# Substitutions in an antibody against a flagella cluster protein

The target is a flagella cluster protein, possibly a single domain of it.

Target sequence: METLGDGDGPIDVHDYRHGLKLLKETRETSHWANKRGYACPACGKPFEQLFISEKTDNTFTPSSVTPFCIRHEPDRILMFRH

The binder is an antibody Fv with heavy (HC) and light (LC) variable domains.

Starting design: VH: EVQLLESGGGLVQPGGSLRLSCAASGFTFSNGVMAWVRQAPGKGLEWVSLLIVPVNITYYADSVKGRFTISRDNSKNTLFLQMNRLRVEDTAVYFCVRARFYGGAPFDLWGRGTLVTVSS VL: DIQMTQSPSTLSASVGDRVTMTCRASQTVGNYFAWYQQKPGKAPKLLIYQASKLQSGIPSRFSGSGSGTEFTLTISSLQPDDVATYYCQQGGNSFTFGLGTKVEIK

The site combines strand residues, including F51, F68, I70, I77 and M79, with loops running through T56 to P67. Binder residues carry an HC or LC label, and unlabelled residues are the target's. Numbering is sequential along each chain, not an antibody scheme.

Every structure and binding verdict here is computed, not measured. Each round modifies the current lead, initially the starting design.

## Round 1: LC G92N

Q: LC G92, in CDR-L3, only grazes target V65, T66 and P67. Would LC G92N be worth keeping?

A: Not especially; predicted binding barely changes, and the lead stays. Asparagine is just as peripheral, while HC T58 loses its hydrogen bonds to F60 and T61.

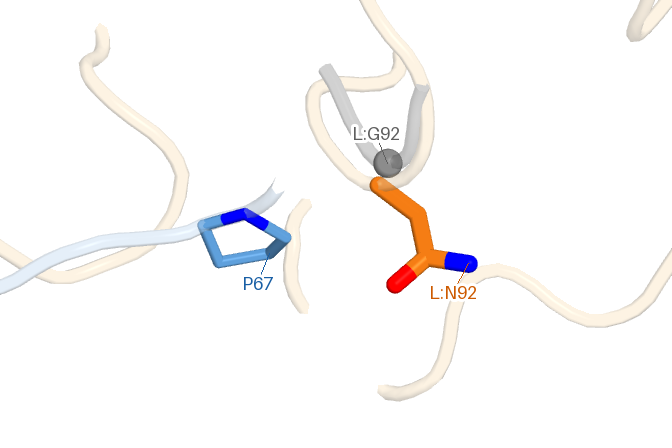
LC G92N near P67, with old side chains gray, new ones orange and target residues blue. These views use one predicted model apiece and draw its polar contacts as dashes; the discussion ignores those that don't recur across predictions.

## Round 2: HC Y102R, LC G92N, LC F95Y

Q: HC Y102 rests on target C69, LC G92 skirts V65 to P67, and LC F95 covers V65. Do HC Y102R, LC G92N and LC F95Y improve on the current lead?

A: No, they are a large predicted step backward, with no reliable docking. LC G92N was tolerated alone, so suspicion falls on the added charge and hydroxyl at nonpolar contacts.

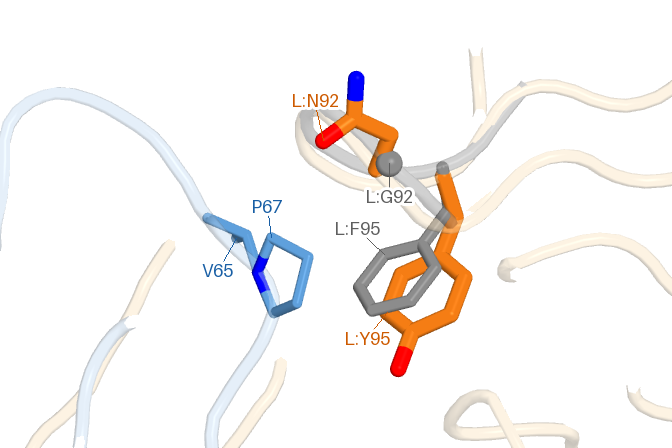
LC G92N and LC F95Y near V65 and P67, overlaid on the earlier pose.

## Round 3: HC F101S, HC A105N, LC K53S

Q: In CDR-H3, HC F101 brushes target F68 to I70 and H72. HC A105 and LC K53 make no lasting contact. A colleague expects HC F101S, HC A105N and LC K53S to weaken binding. Is that so?

A: No, predicted binding is far stronger, and this becomes the lead. HC S101 lies against I70, with a hydrogen bond between their backbones. HC N105 contacts F68 and bonds to its backbone, while LC S53 stays out of contact.

Elsewhere, HC N56 and HC K65 gain hydrogen bonds to the T56 and S63 backbones, and LC N93 to S64. Satisfying the strand's exposed backbone plausibly helps, though no substitution is isolated.

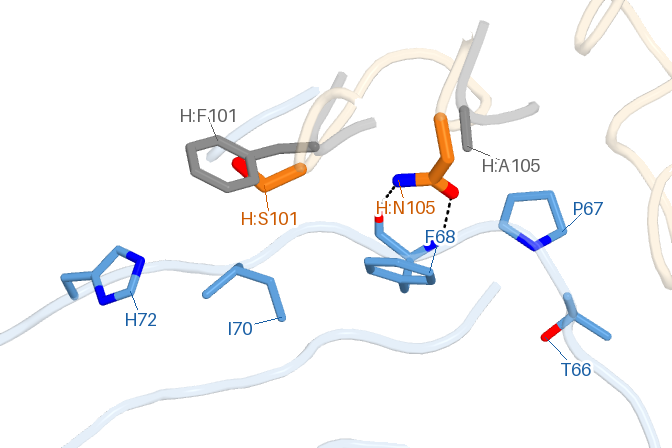
HC F101S and HC A105N beside F68, I70 and H72.

## Round 4: HC I52P, HC Y59K

Q: In CDR-H2, HC I52 touches target F68 and M79, and HC Y59 spans P62, S64 and V65. Do HC I52P and HC Y59K gain or lose affinity?

A: They lose much predicted affinity, leaving the placement uncertain. Proline may distort the loop, and lysine puts charge on a largely nonpolar patch.

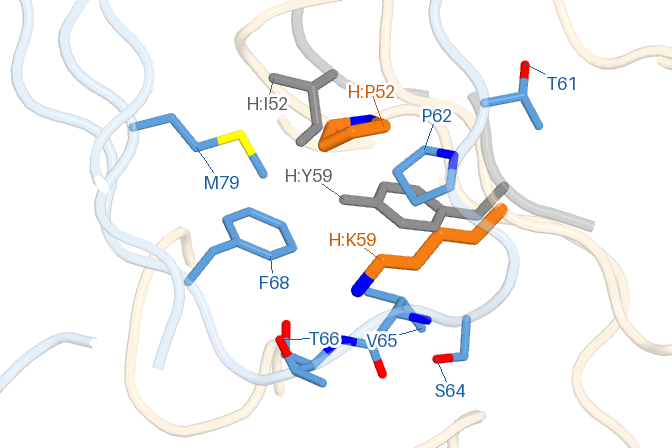
HC I52P and HC Y59K near P62, V65, F68 and M79, overlaid on the earlier pose.

## Round 5: HC L50G, HC Y59D, HC N105E

Q: HC L50 and HC N105 meet target F68, and HC Y59 covers P62, S64 and V65. Would HC L50G, HC Y59D and HC N105E be worth adopting?

A: No, predicted binding declines sharply, and no convincing complex emerges. Glycine removes nonpolar bulk, and glutamate cannot donate a side-chain hydrogen bond as asparagine can. Either could matter, as could aspartate's charge.

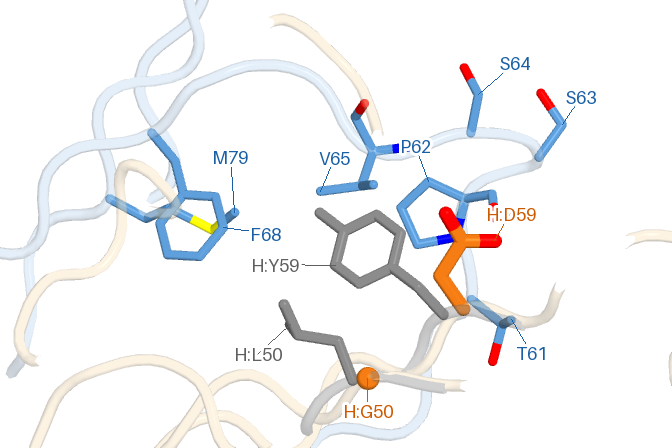
HC L50G and HC Y59D near P62, V65 and F68, overlaid on the earlier pose.

## Round 6: HC L50F, HC S101D, LC G92P

Q: HC L50 touches target F68, HC S101 pairs with I70, and LC G92 borders V65 to P67. Are HC L50F, HC S101D and LC G92P an improvement?

A: No, the prediction is far worse, without a dependable pose. Crowding at F68, charge beside I70 and a stiffened CDR-L3 are all possible causes.

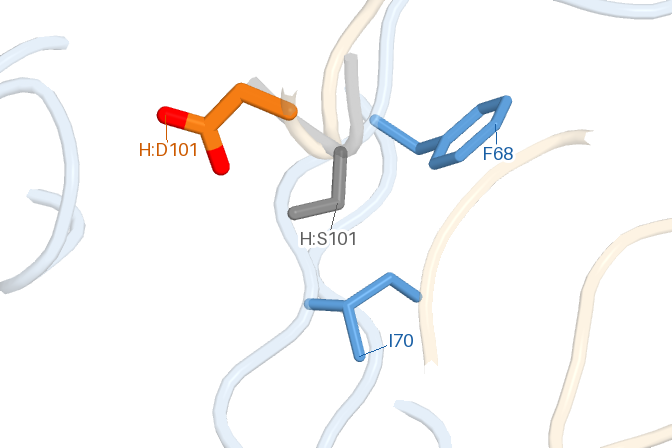
HC S101D near F68 and I70, overlaid on the earlier pose.

## Round 7: HC V55T, LC N93I

Q: HC V55 touches target I77 and bonds to N58 through its backbone, while LC N93 bonds to S64. Is a colleague right that HC V55T with LC N93I binds more poorly?

A: Yes, predicted binding is much poorer and the docking is unresolved. Threonine brings a hydroxyl toward nonpolar I77, and isoleucine has no polar group for S64, so both may be mismatched.

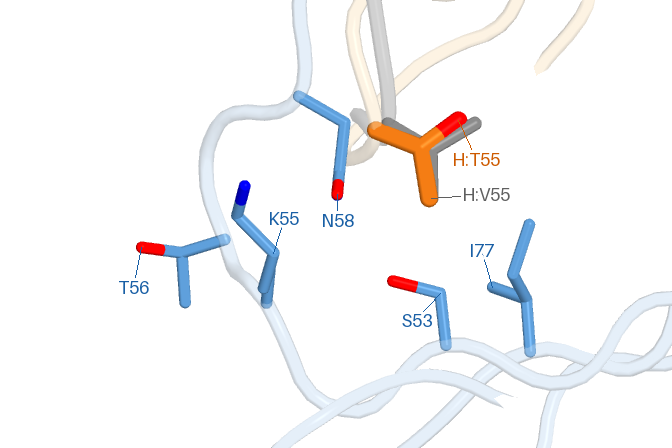
HC V55T near N58 and I77.

## Round 8: HC S101H, HC N105I, LC Y32I

Q: HC S101 and HC N105 bond to the target backbone at I70 and F68, and LC Y32 rests on P67. Does affinity rise or fall with HC S101H, HC N105I and LC Y32I?

A: Predicted affinity falls steeply, with no trustworthy placement. The variant gives up a hydrogen-bonding amide and an aromatic ring against proline, either of which may contribute.

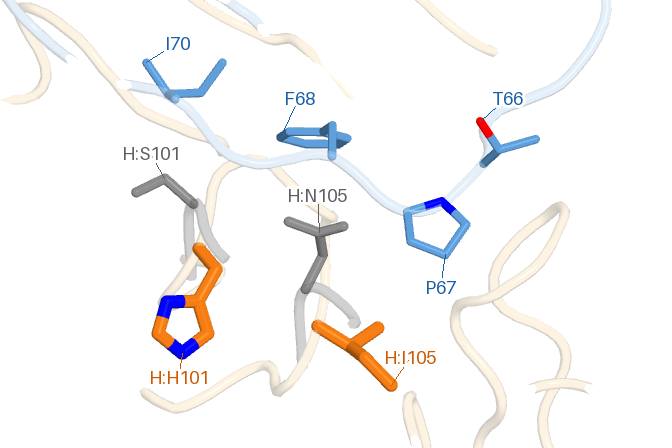
HC S101H and HC N105I near F68 and I70, overlaid on the earlier pose.

## Round 9: HC G104T, HC N105R, LC G92A

Q: HC G104 has no persistent contact, HC N105 bonds to target F68, and LC G92 grazes V65 to P67. Would HC G104T, HC N105R and LC G92A be worth keeping?

A: No, predicted binding drops heavily and the pose is uncertain. CDR-H3 may need glycine's flexibility, or arginine may be too long for the space beside F68.

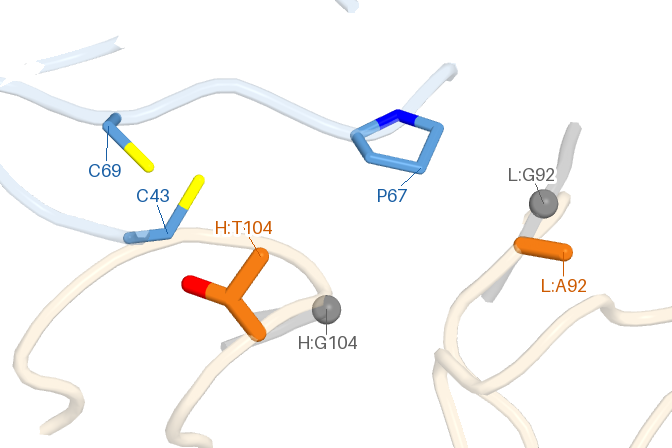
LC G92A and HC G104T near C43, P67 and C69.

## Round 10: HC Y59V

Q: HC Y59 lies across target P62, S64 and V65. Is HC Y59V an improvement?

A: No, it is a large predicted setback. Valine touches F60, T61, P62 and V65, and LC Y32 gains H82. However, HC T58 and HC Y60 lose their hold on T61, and HC K65 loses its bond to S63. The short side chain probably lets this target loop settle differently.

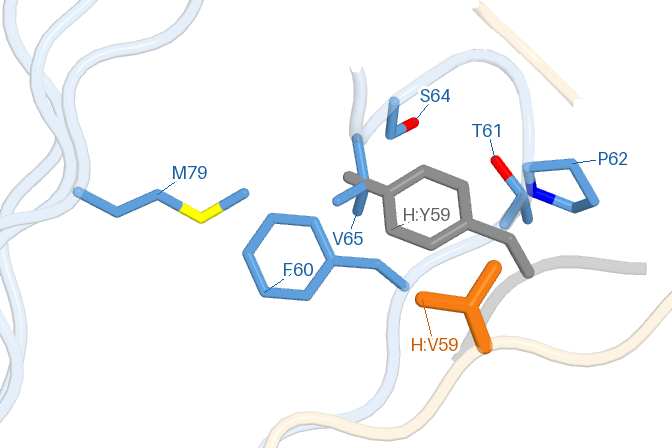
HC Y59V beside F60, T61, P62, S64 and V65.

## Round 11: LC N31D

Q: LC N31, in CDR-L1, hydrogen-bonds to target K45. A colleague thinks LC N31D binds more poorly. Does it?

A: No, it is predicted to bind more strongly and becomes the lead. The contact with K45 turns into a salt bridge. Aspartate keeps asparagine's shape and adds a complementary charge, which likely explains the gain.

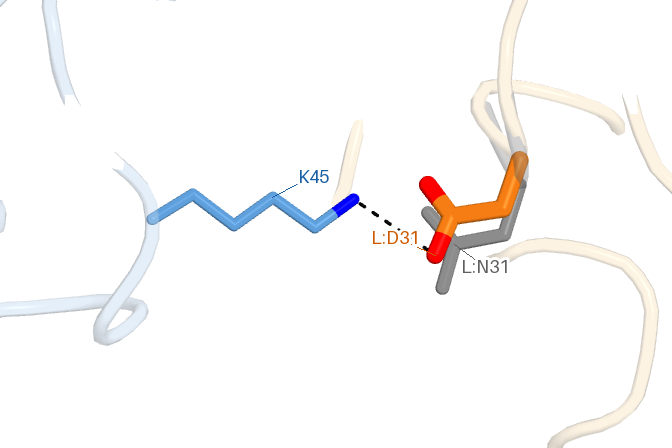
LC N31D beside K45.

## Round 12: HC I57F, LC Y32M

Q: HC I57 sits against target F51 and F60, and LC Y32 against P67. Do HC I57F and LC Y32M gain or lose affinity?

A: They lose a great deal of predicted affinity, with no settled pose. Both residues are hydrophobic, so shape may be the issue: phenylalanine could crowd the target's rings, and methionine lacks a flat face for P67.

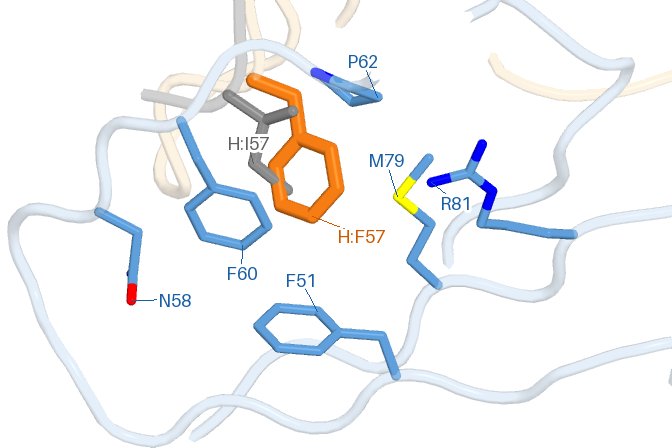
HC I57F near F51, F60 and P62.

## Round 13: HC Y59V, LC G91V, LC F95Y

Q: HC Y59 covers target P62, S64 and V65, LC G91 skims P67, and LC F95 touches V65. Would HC Y59V, LC G91V and LC F95Y be worth adopting?

A: No, predicted binding declines greatly. HC V59 meets T61, P62 and V65, LC V91 stays marginal, and LC Y95 shifts to T66. HC T58 gains a backbone bond with F60, but HC W47 loses V65, HC I52 loses M79, and HC V55 loses a bond to N58. HC Y59V already scored badly alone in the models, so the others need not be responsible.

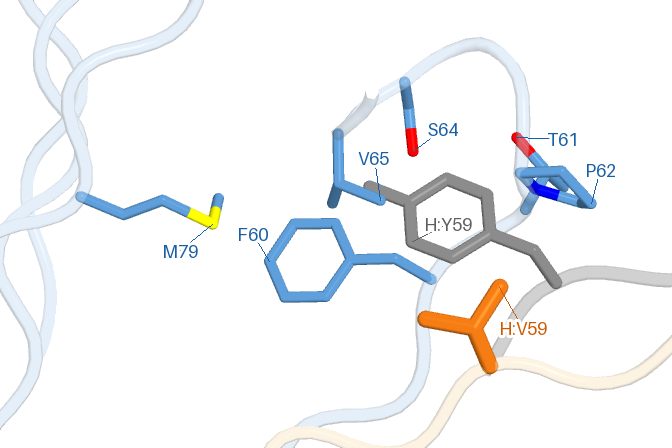
HC Y59V near T61, P62 and V65.

## Round 14: HC P54Y, HC Y59I

Q: HC P54 touches target I77, and HC Y59 touches P62, S64 and V65. Are HC P54Y and HC Y59I an improvement?

A: Yes, a predicted improvement, and the new lead. HC Y54 reaches T56 and R76 as well as I77, while HC I59 retains P62 and V65. HC N31 gains a hydrogen bond to H72, and HC R72 replaces HC N56 in bonding to the T56 backbone.

The ring's broader coverage may drive the gain, and isoleucine may fill space better than valine, but neither substitution is tested alone.

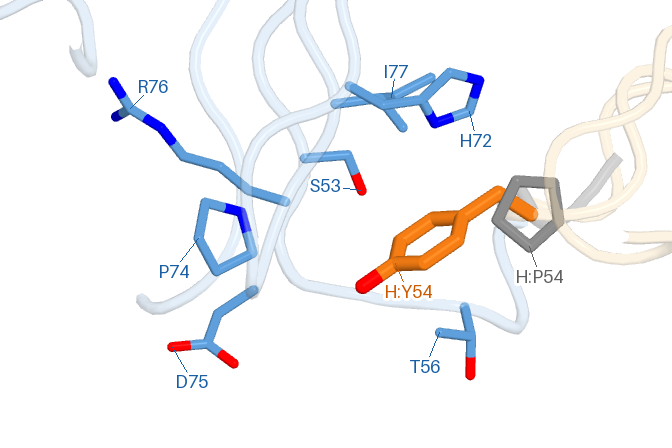
HC P54Y beside T56, R76 and I77.

## Round 15: HC S101P, HC G103S, HC N105E

Q: HC S101 and HC N105 bond to target I70 and F68, and HC G103 grazes C69. Is a colleague right that HC S101P, HC G103S and HC N105E weaken binding?

A: Yes, by a wide predicted margin. HC P101, which has no backbone NH, loses I70. HC E105 still touches F68 but no longer bonds to it. HC S103 does bond to the F68 backbone, apparently without making up the difference.

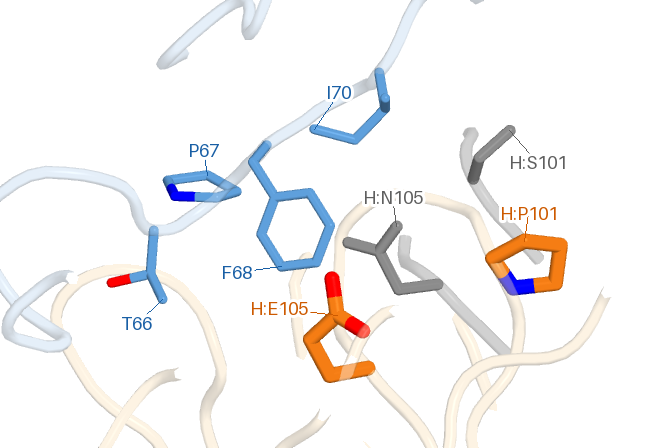
HC S101P and HC N105E near F68 and I70.

## Round 16: HC V33I, HC S101I, LC G91K

Q: HC V33 touches target F68, HC S101 pairs with I70, and LC G91 skims P67. Does affinity rise or fall with HC V33I, HC S101I and LC G91K?

A: Predicted affinity falls substantially. HC I33 adds contact with I70, HC I101 keeps the backbone bond, and LC K91 remains peripheral. HC N31 loses its bond to H72, but the contacts hardly explain so large a drop.

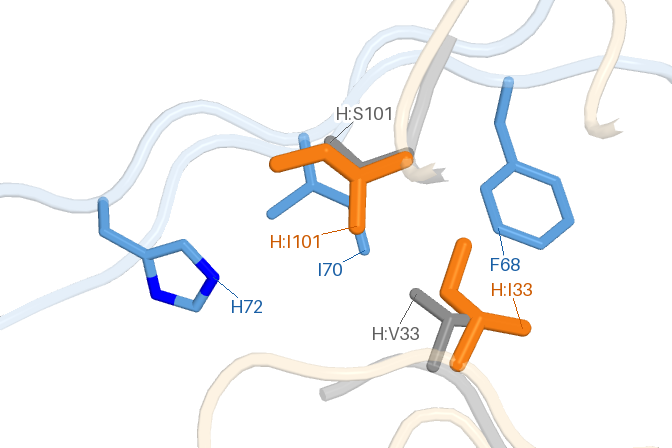
HC V33I and HC S101I near F68, I70 and H72.

## Round 17: HC Y54F, HC I59Y, HC A99V

Q: HC Y54 touches target T56, R76 and I77, HC I59 touches P62 and V65, and HC A99 has no stable contact. Would HC Y54F, HC I59Y and HC A99V be worth keeping?

A: Yes, predicted binding improves, and this becomes the lead. HC F54 keeps the same partners, suggesting that the hydroxyl is dispensable. HC Y59 regains S64, HC V99 stays off the target, and HC I52 loses F68. The restored tyrosine may help, though the credit cannot be divided.

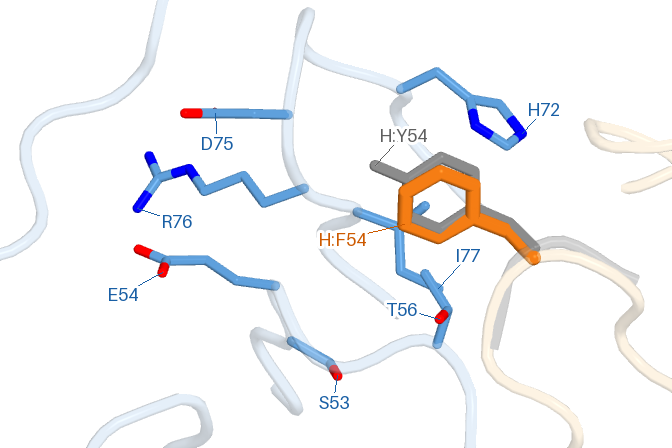
HC Y54F beside T56, R76 and I77.

## What this target wants

The best design overall comes from round 17. It carries HC P54F, HC A99V, HC F101S, HC A105N, LC N31D and LC K53S. Its modelled interface is confident, and its predicted binding is far better than the start's.

Final design: VH: EVQLLESGGGLVQPGGSLRLSCAASGFTFSNGVMAWVRQAPGKGLEWVSLLIVFVNITYYADSVKGRFTISRDNSKNTLFLQMNRLRVEDTAVYFCVRVRSYGGNPFDLWGRGTLVTVSS VL: DIQMTQSPSTLSASVGDRVTMTCRASQTVGDYFAWYQQKPGKAPKLLIYQASSLQSGIPSRFSGSGSGTEFTLTISSLQPDDVATYYCQQGGNSFTFGLGTKVEIK

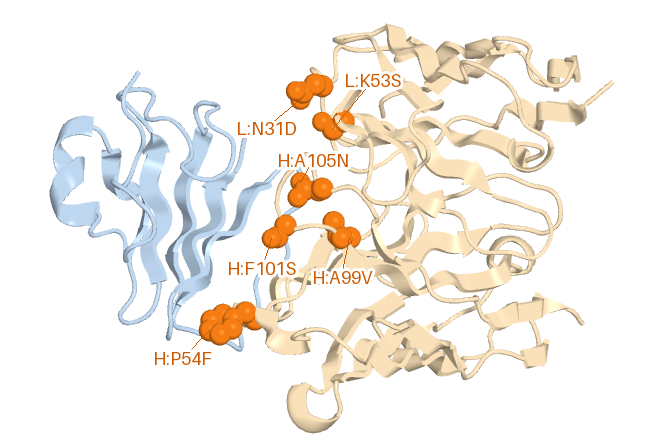
The whole final complex, with the target pale blue, the binder pale orange and side chains that differ from the start as orange spheres.

Along the target's F68 to I70 strand, the predictions favor hydrogen bonds to the backbone, supplied by HC S101 and the amide of HC N105. Opposite K45, they favor aspartate at LC 31, the only gain traced to a single substitution.

They also favor aromatic rings at HC 54 against T56, R76 and I77, at HC 59 over P62 to V65, and at LC 32 against P67. Nonpolar HC V33, HC I52, HC V55 and HC I57 cover F68, M79, I77 and F60 respectively, while HC W47 and LC F95 enclose V65. Backbone pairing of HC V55 with N58 and LC S94 with V65 appears in both the starting and final designs.

The clearest thing to avoid is valine at HC 59. The predictions also disfavor variants that put charge on nonpolar patches, place proline at HC 52 or HC 101, or replace HC S101 or HC N105, although those warnings all come from combined substitutions.